# Fitting a nanobody to the helices of Gp002

The helical surface of Gp002, a Waedenswilvirus protein, mixes greasy side chains with acidic ones. A binder has to cover the former without stripping water from carboxylates that it cannot offer a new partner. Every structure and effect described here comes from computational prediction, and binding has not been measured.

Target sequence: MLAFELTQVEIRTEFDFITLQLDLQIIQRKLTALNKQVDYCLIEHDKTGAAKVMRVIEEWQFTYEEQIVILNNLYGNI

Starting nanobody: QVQLVESGGGLVQAGGSLRLSCTASGYPVDELYMAWYRQAPGKERELVAAIINDVTILYADSVKGRFTISRDNTKNTVSLQMDSLKPEDTAVYYCNARIAPDPRRRREDFWGQGTQVTVSS

Backbone model:
Amino acid sequence: MLAFELTQVEIRTEFDFITLQLDLQIIQRKLTALNKQVDYCLIEHDKTGAAKVMRVIEEWQFTYEEQIVILNNLYGNI
Amino acid sequence: QVQLVESGGGLVQAGGSLRLSCTASGYPVDELYMAWYRQAPGKERELVAAIINDVTILYADSVKGRFTISRDNTKNTVSLQMDSLKPEDTAVYYCNARIAPDPRRRREDFWGQGTQVTVSS
């Protein structure tokens, strides 16, 4: 393994890793806020509102899972 | 849709300085992860510097101490100040932007068309 190639892999990996960690934090904050909205809808007996928010949660959860796959691929390529 | 335009490349003698600029349109630069890459002929494109937010800045070891990345939110630009240039810095320099993912927007990188930097002996 050449020193130049290792250095480039390390720099690209650090950029990818940091941005993935920040993206996961952003998605987690969105999911937390959406779950609070569901709780509020259920307290108010608004089942239609709760169902709408649950569908948005599913979209963000899928986005979260996609980032996890990217993270796993990053670790697998070194 | 993010569009990136680089400028500031050129021919300079070894030991000289250049300042590259990357102007983003279609999205605020302070909500983007911004980076500079370079590619010399016959070589792979390599990360040179990145500004992820105001507290996280990365440099490749080969440019640390010589290059400085900065962001100007008023002009929606990211700049790369390149000092103490060497012939080995000769490359096409590309601006890169990443957007955080959103279910309604594709997660992808955006690239400028590049600006040539040539450092002569």

Numbering runs sequentially along each chain rather than following an antibody scheme. Initially, the nanobody's CDR1 and CDR2 loops surround target Phe15, while CDR3 reaches target Asp16, Asp23 and Trp60. Each mutant is built on the template, the best design so far, and its replacements carry forward only if it ranks better.

## CDR2 and the middle of CDR3

Ala100Pro ranks about the same as the start. Alanine only grazes target Asp23, while proline rests against target Ile26 to no evident advantage.

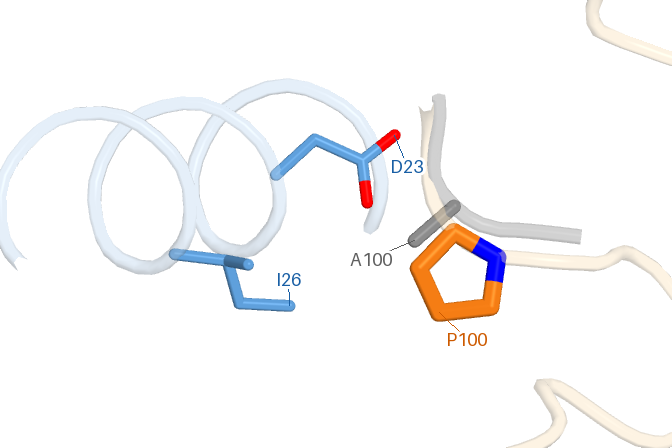
Ala100Pro beside target Asp23 and Ile26, with the old side chain gray, the new one orange and target residues blue. Only one of the repeated predictions is pictured each time, with dashes for its possible hydrogen bonds; a bond that most other predictions lack is treated as absent in the text.

Ile52Pro with Thr56Ile has a positive predicted effect and becomes the template. Position 52 keeps target Phe15 but trades Ile18 and Thr19 for Leu22. Position 56 stays on target Ile18, where a hydrocarbon may fit better than threonine's hydroxyl, though either replacement could be responsible.

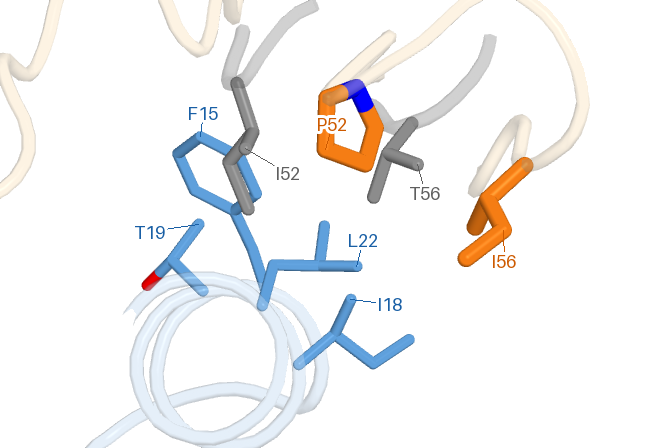
Ile52Pro and Thr56Ile with target Phe15, Ile18, Thr19 and Leu22.

Pro103Glu is computed to be unfavorable. Proline lies against target Glu59 and Trp60, whereas glutamate retains only Trp60. Placing one acid near another may be costly, as may losing proline's rigidity.

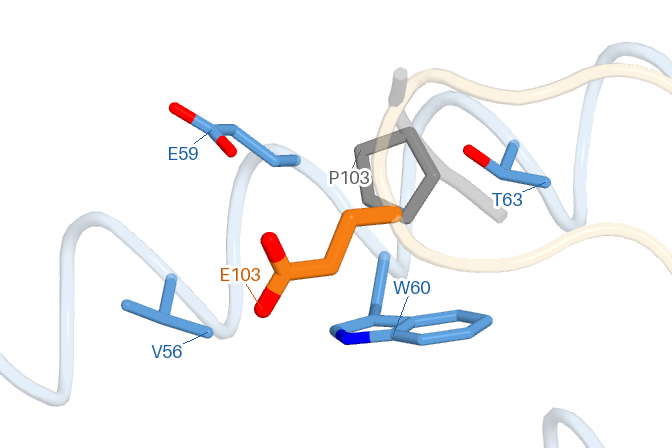
Pro103Glu with target Glu59, Trp60 and Thr63.

## Around target Phe15

Met34Phe leaves predicted affinity essentially unchanged. Both side chains have only marginal contact with target Phe15.

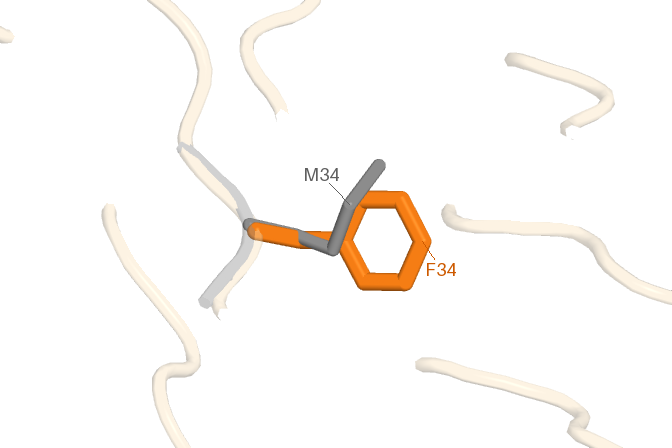
Met34Phe, with no target residue near enough to draw.

Met34Leu, Arg98Tyr and Ala100Arg together also rank level with the template. Tyr98 exchanges arginine's salt bridge to target Asp16 for a hydrogen bond and lies against target Phe15 and Thr19, so it may do much the same job. Position 34 remains peripheral, and position 100 still touches target Ile26.

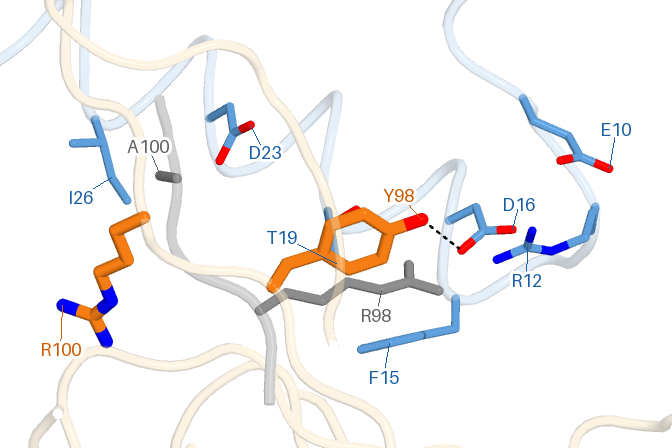
Arg98Tyr and Ala100Arg with target Phe15, Asp16, Thr19 and Ile26.

Combining Tyr33Ser, Ala50Phe and Arg107His has a strongly negative predicted effect, and the mutant cannot be placed reliably. In the template, Tyr33 spans the target from Phe15 to Ile26 and hydrogen-bonds to Asp23, which also pairs with the binder's Arg107. Losing those interactions could explain the result, as could crowding where Ala50 meets target Phe15.

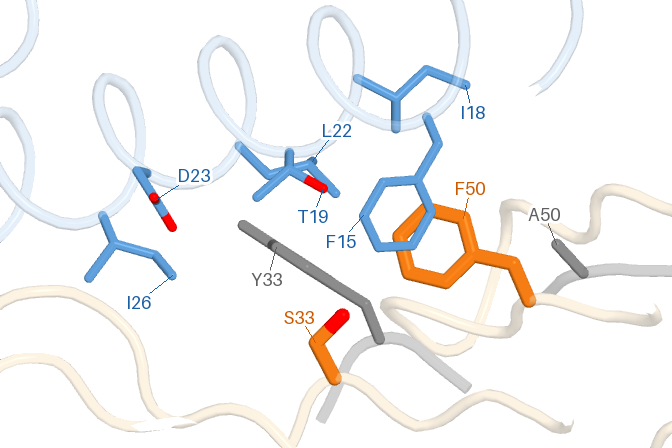
Tyr33Ser and Ala50Phe with target Phe15, Thr19, Leu22 and Asp23.

## CDR3 along the Trp60 helix

With Pro101Arg, Asp102Thr and Arg104Glu, predicted affinity is higher, and all three enter the template. Arg101 forms a salt bridge with target Glu66, and its backbone hydrogen-bonds to target Asp23, a bond that proline has no amide hydrogen to donate. Thr102 keeps the contact with target Trp60, and Glu104 joins it. The new charge pair is a plausible cause, but is not tested alone.

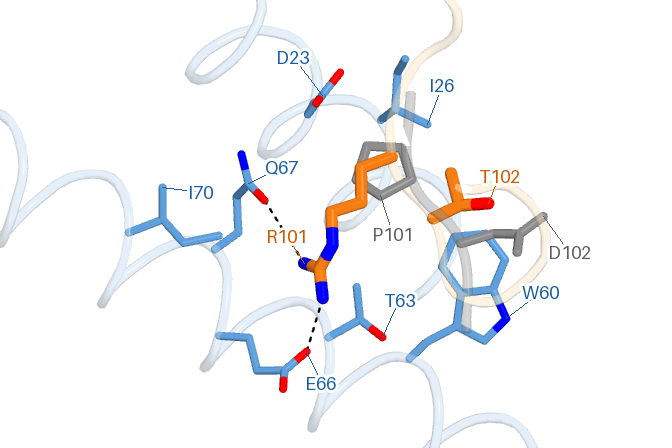
Pro101Arg and Asp102Thr with target Asp23, Trp60 and Glu66.

Arg98Met plus Pro103Val ranks worse. Valine preserves proline's contacts with target Glu59, Trp60 and Thr63. Methionine gives up the salt bridge to target Asp16 and the hydrogen bond to Thr19, making it the likelier cause.

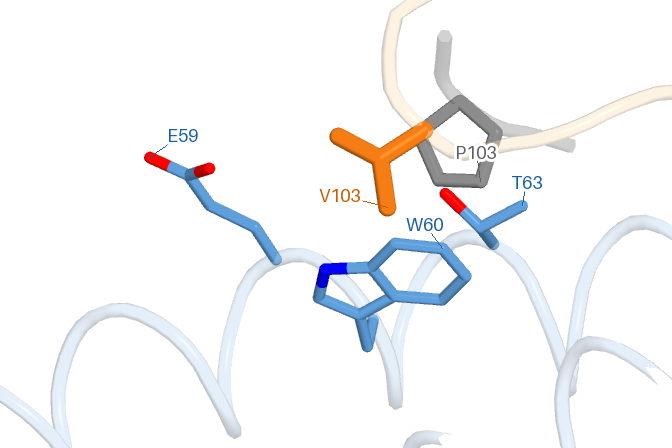
Pro103Val with target Glu59, Trp60 and Thr63.

The predicted effect of Ala100Val, Thr102Gln and Glu104Ala is negative. Position 100 still only brushes the target, while positions 102 and 104 both leave target Trp60. This suggests that covering its broad indole ring is useful.

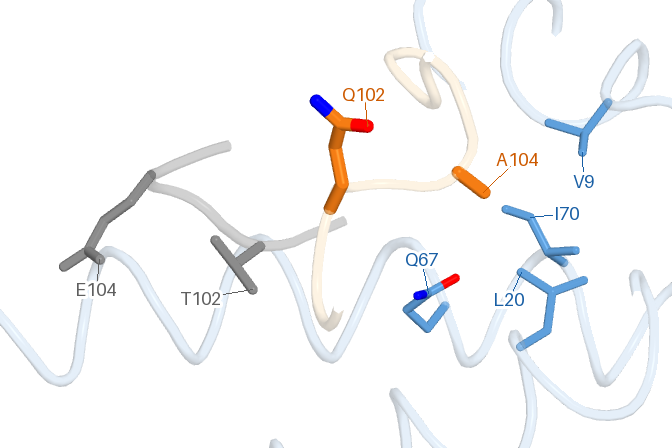
Thr102Gln and Glu104Ala with target Val9, Leu20, Gln67 and Ile70, the old binder laid onto the new pose.

## Around target Thr19 and Asp23

Tyr33Asn, Ala35Ile and Ala100Leu are computed to be highly unfavorable together, yielding no trustworthy binding geometry. Asparagine probably cannot match tyrosine's reach over target Phe15, Thr19, Leu22 and Asp23. Isoleucine may also be too bulky where Ala35 meets target Phe15.

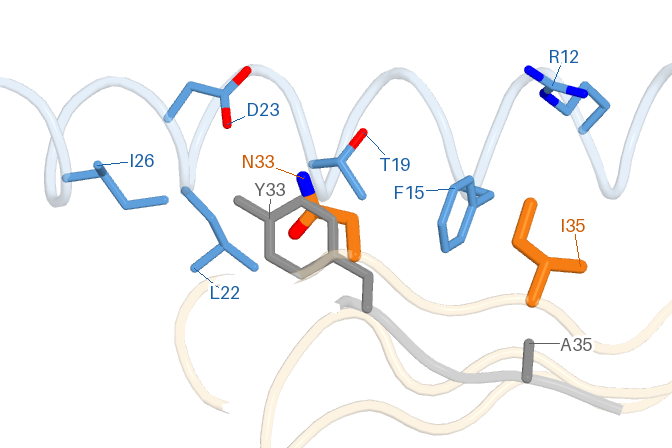
Tyr33Asn and Ala35Ile with target Phe15, Thr19, Leu22 and Asp23.

Arg107Gln ranks better and is carried forward. In the outgoing template, arginine hydrogen-bonds to target Thr19 and touches Leu20. Glutamine bonds to both the backbone and side chain of target Thr19, as well as to Asp23. Its shorter amide, which can both donate and accept hydrogen bonds, appears to fit here better than a positive charge.

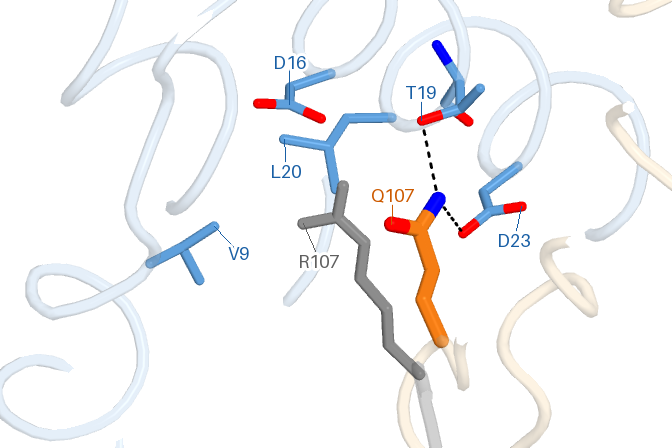
Arg107Gln with target Thr19, Leu20 and Asp23.

## The loops and the acidic rim

Predicted affinity is lower with Pro52Leu, Arg101Ser and Glu104Lys. Leu52 adds contact with target Ile18 and Thr19, while Lys104 finds no lasting partner. Ser101 bonds to target Asp23 but loses Thr63, Glu66 and Gln67. That loss may dominate, even though the binder's Arg106 takes over the pairing with target Glu66.

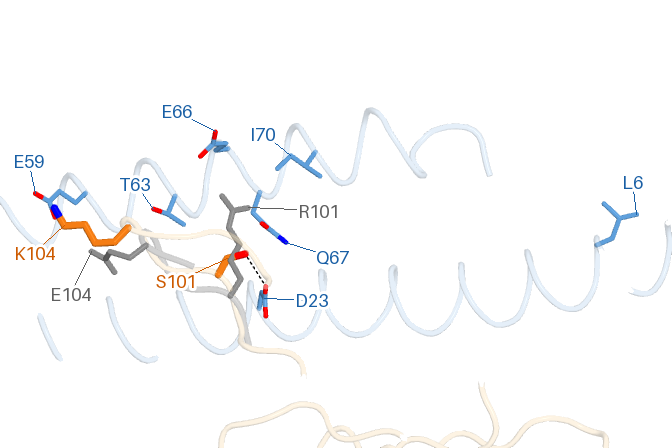
Arg101Ser and Glu104Lys with target Asp23, Glu59, Glu66 and Gln67.

The mutant carrying Glu104Tyr, Arg106Pro and Gln107Phe ranks far worse. Tyr104 replaces a like-charge approach to target Glu59 with a hydrogen bond, and position 106 stays unengaged. Phe107, however, abandons the bonds to target Thr19 and Asp23. This may drive the decline, although proline could also distort the loop.

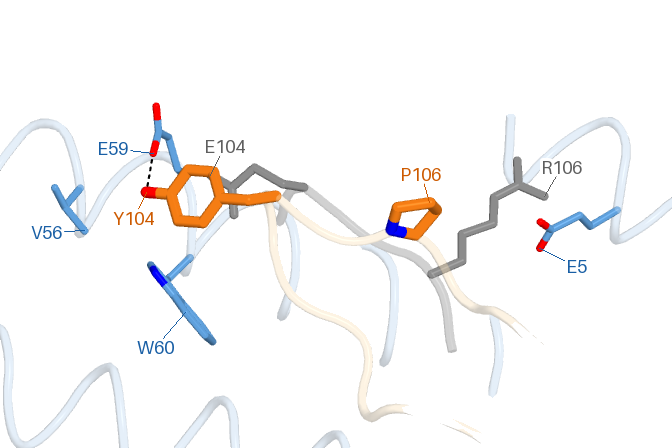
Glu104Tyr and Arg106Pro with target Val56, Glu59 and Trp60.

Ala100Pro, made on the current template, is again computed to be neutral. Proline firms up a glancing contact with target Ile26, but the template keeps alanine.

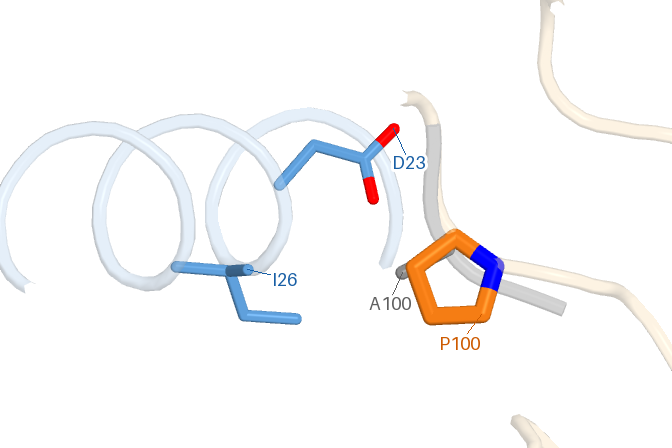
Ala100Pro with target Asp23 and Ile26.

For Ala50Asp, Arg101Tyr and Pro103Lys, the predicted effect is strongly negative, and no dependable complex emerges. Aspartate would put a charge against the ring of target Phe15, tyrosine cannot form a salt bridge with target Glu66, and lysine removes the proline resting on target Trp60. Any of these could contribute.

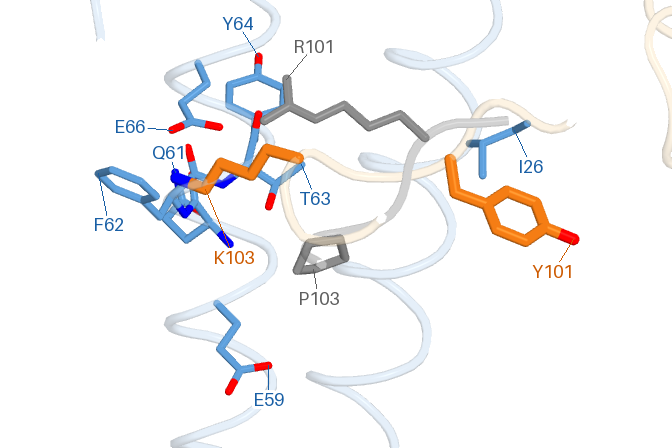
Arg101Tyr and Pro103Lys, laid onto the template's pose, with target Glu59, Thr63 and Glu66.

## The base of CDR3 and the edge of CDR1

Arg98Ile, Arg101Asn and Gln107Leu give much lower predicted affinity, with the nanobody's placement left uncertain. The original residues bond to target Asp16, Thr19, Asp23 and Glu66. Two hydrocarbons and a short amide presumably cannot sustain that network.

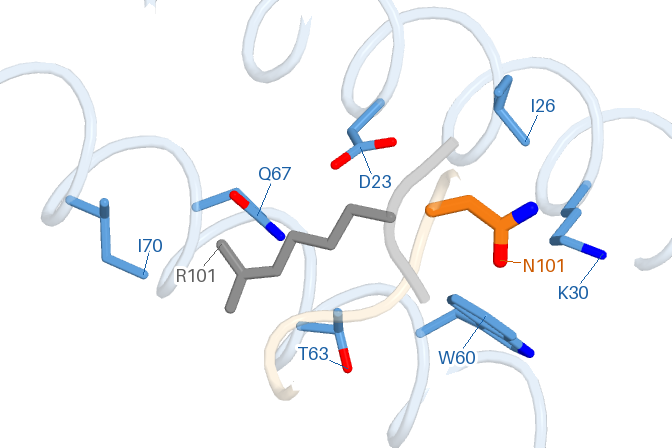
Arg101Asn with target Asp23, Thr63 and Gln67.

Arg98Asn alone ranks far worse. Arginine's grip on target Phe15, Asp16 and Thr19 disappears, and the nanobody shifts. Polarity seems insufficient here, probably because asparagine is too short to reach these partners.

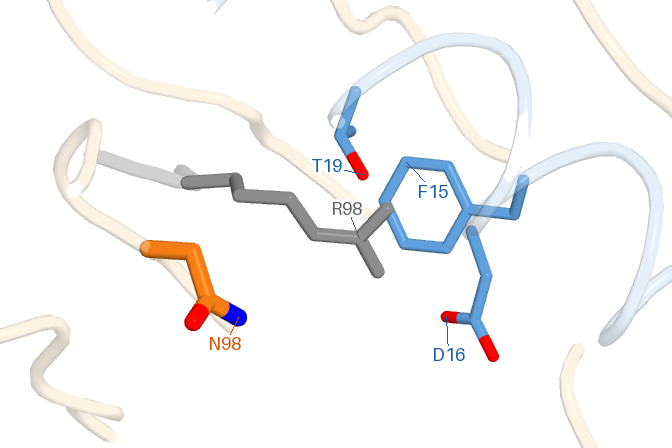
Arg98Asn with target Phe15, Asp16 and Thr19.

Glu31Asp makes no appreciable difference to the ranking. Neither acid contacts the target consistently.

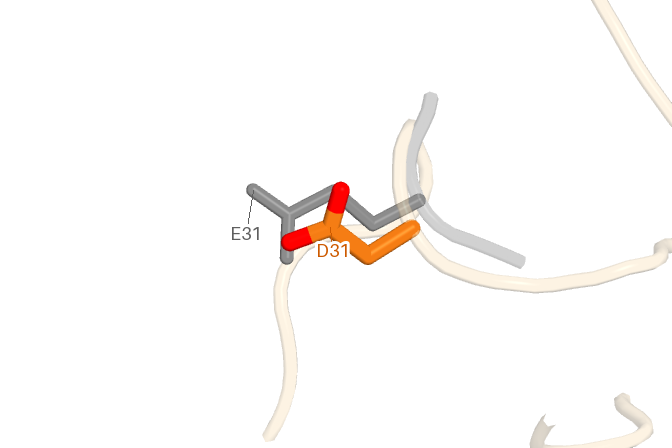
Glu31Asp, with no target residue near enough to draw.

Arg98Ile with Arg101Tyr and Pro103Tyr is computed to be very unfavorable. Ile98 disengages, Tyr101 trades arginine's polar bonds for contact with target Ile27, and Tyr103 keeps target Glu59 but loses Trp60. The missing salt bridges to target Asp16 and Glu66 are a likely part of the cost.

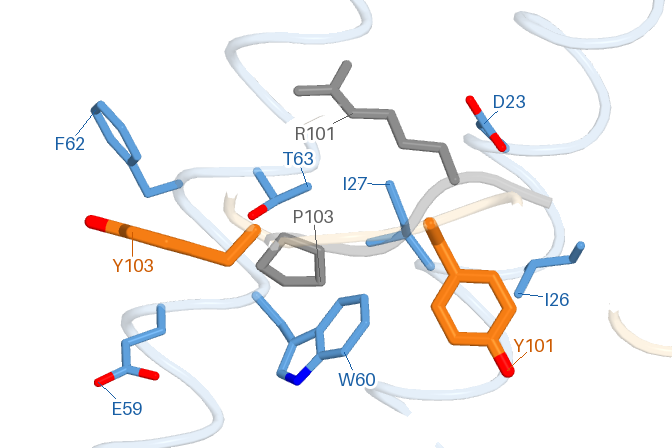
Arg101Tyr and Pro103Tyr with target Asp23, Ile27, Glu59 and Trp60.

## The whole interface

The best design carries Ile52Pro, Thr56Ile, Pro101Arg, Asp102Thr, Arg104Glu and Arg107Gln. It ranks far better than the start, and its interface is predicted with moderate confidence.

Final nanobody: QVQLVESGGGLVQAGGSLRLSCTASGYPVDELYMAWYRQAPGKERELVAAIPNDVIILYADSVKGRFTISRDNTKNTVSLQMDSLKPEDTAVYYCNARIARTPERRQEDFWGQGTQVTVSS

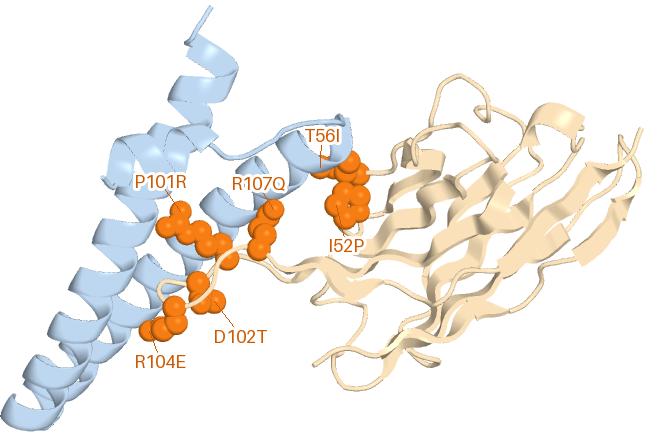
The final complex, with the target pale blue, the binder pale orange and side chains that differ from the start as orange spheres.

The predictions favor a snug, largely nonpolar cover over target Phe15, Ile18 and Leu22. The binder supplies it with small alanines at 35 and 50, plus Leu47, Pro52, Ile56, Leu58 and Tyr33, whose hydroxyl can also reach target Asp23.

Beside that cover, they favor polar side chains of suitable length. The clearest evidence is at binder position 107, where glutamine links target Thr19 and Asp23, and at 98, where a long hydrogen-bond donor reaches target Asp16. Arginine serves there, and tyrosine appears tolerated. Combined replacements also support Arg101 opposite target Glu66, and Thr102 alongside Pro103 on target Trp60. Binder positions 31, 34 and 100 respond little to the single replacements tried.

The predictions argue against a short or nonpolar residue at 98 and against glutamate at 103. Less directly, since these come only in combinations, they discourage shrinking Tyr33, adding bulk or charge against target Phe15, and making position 107 hydrophobic.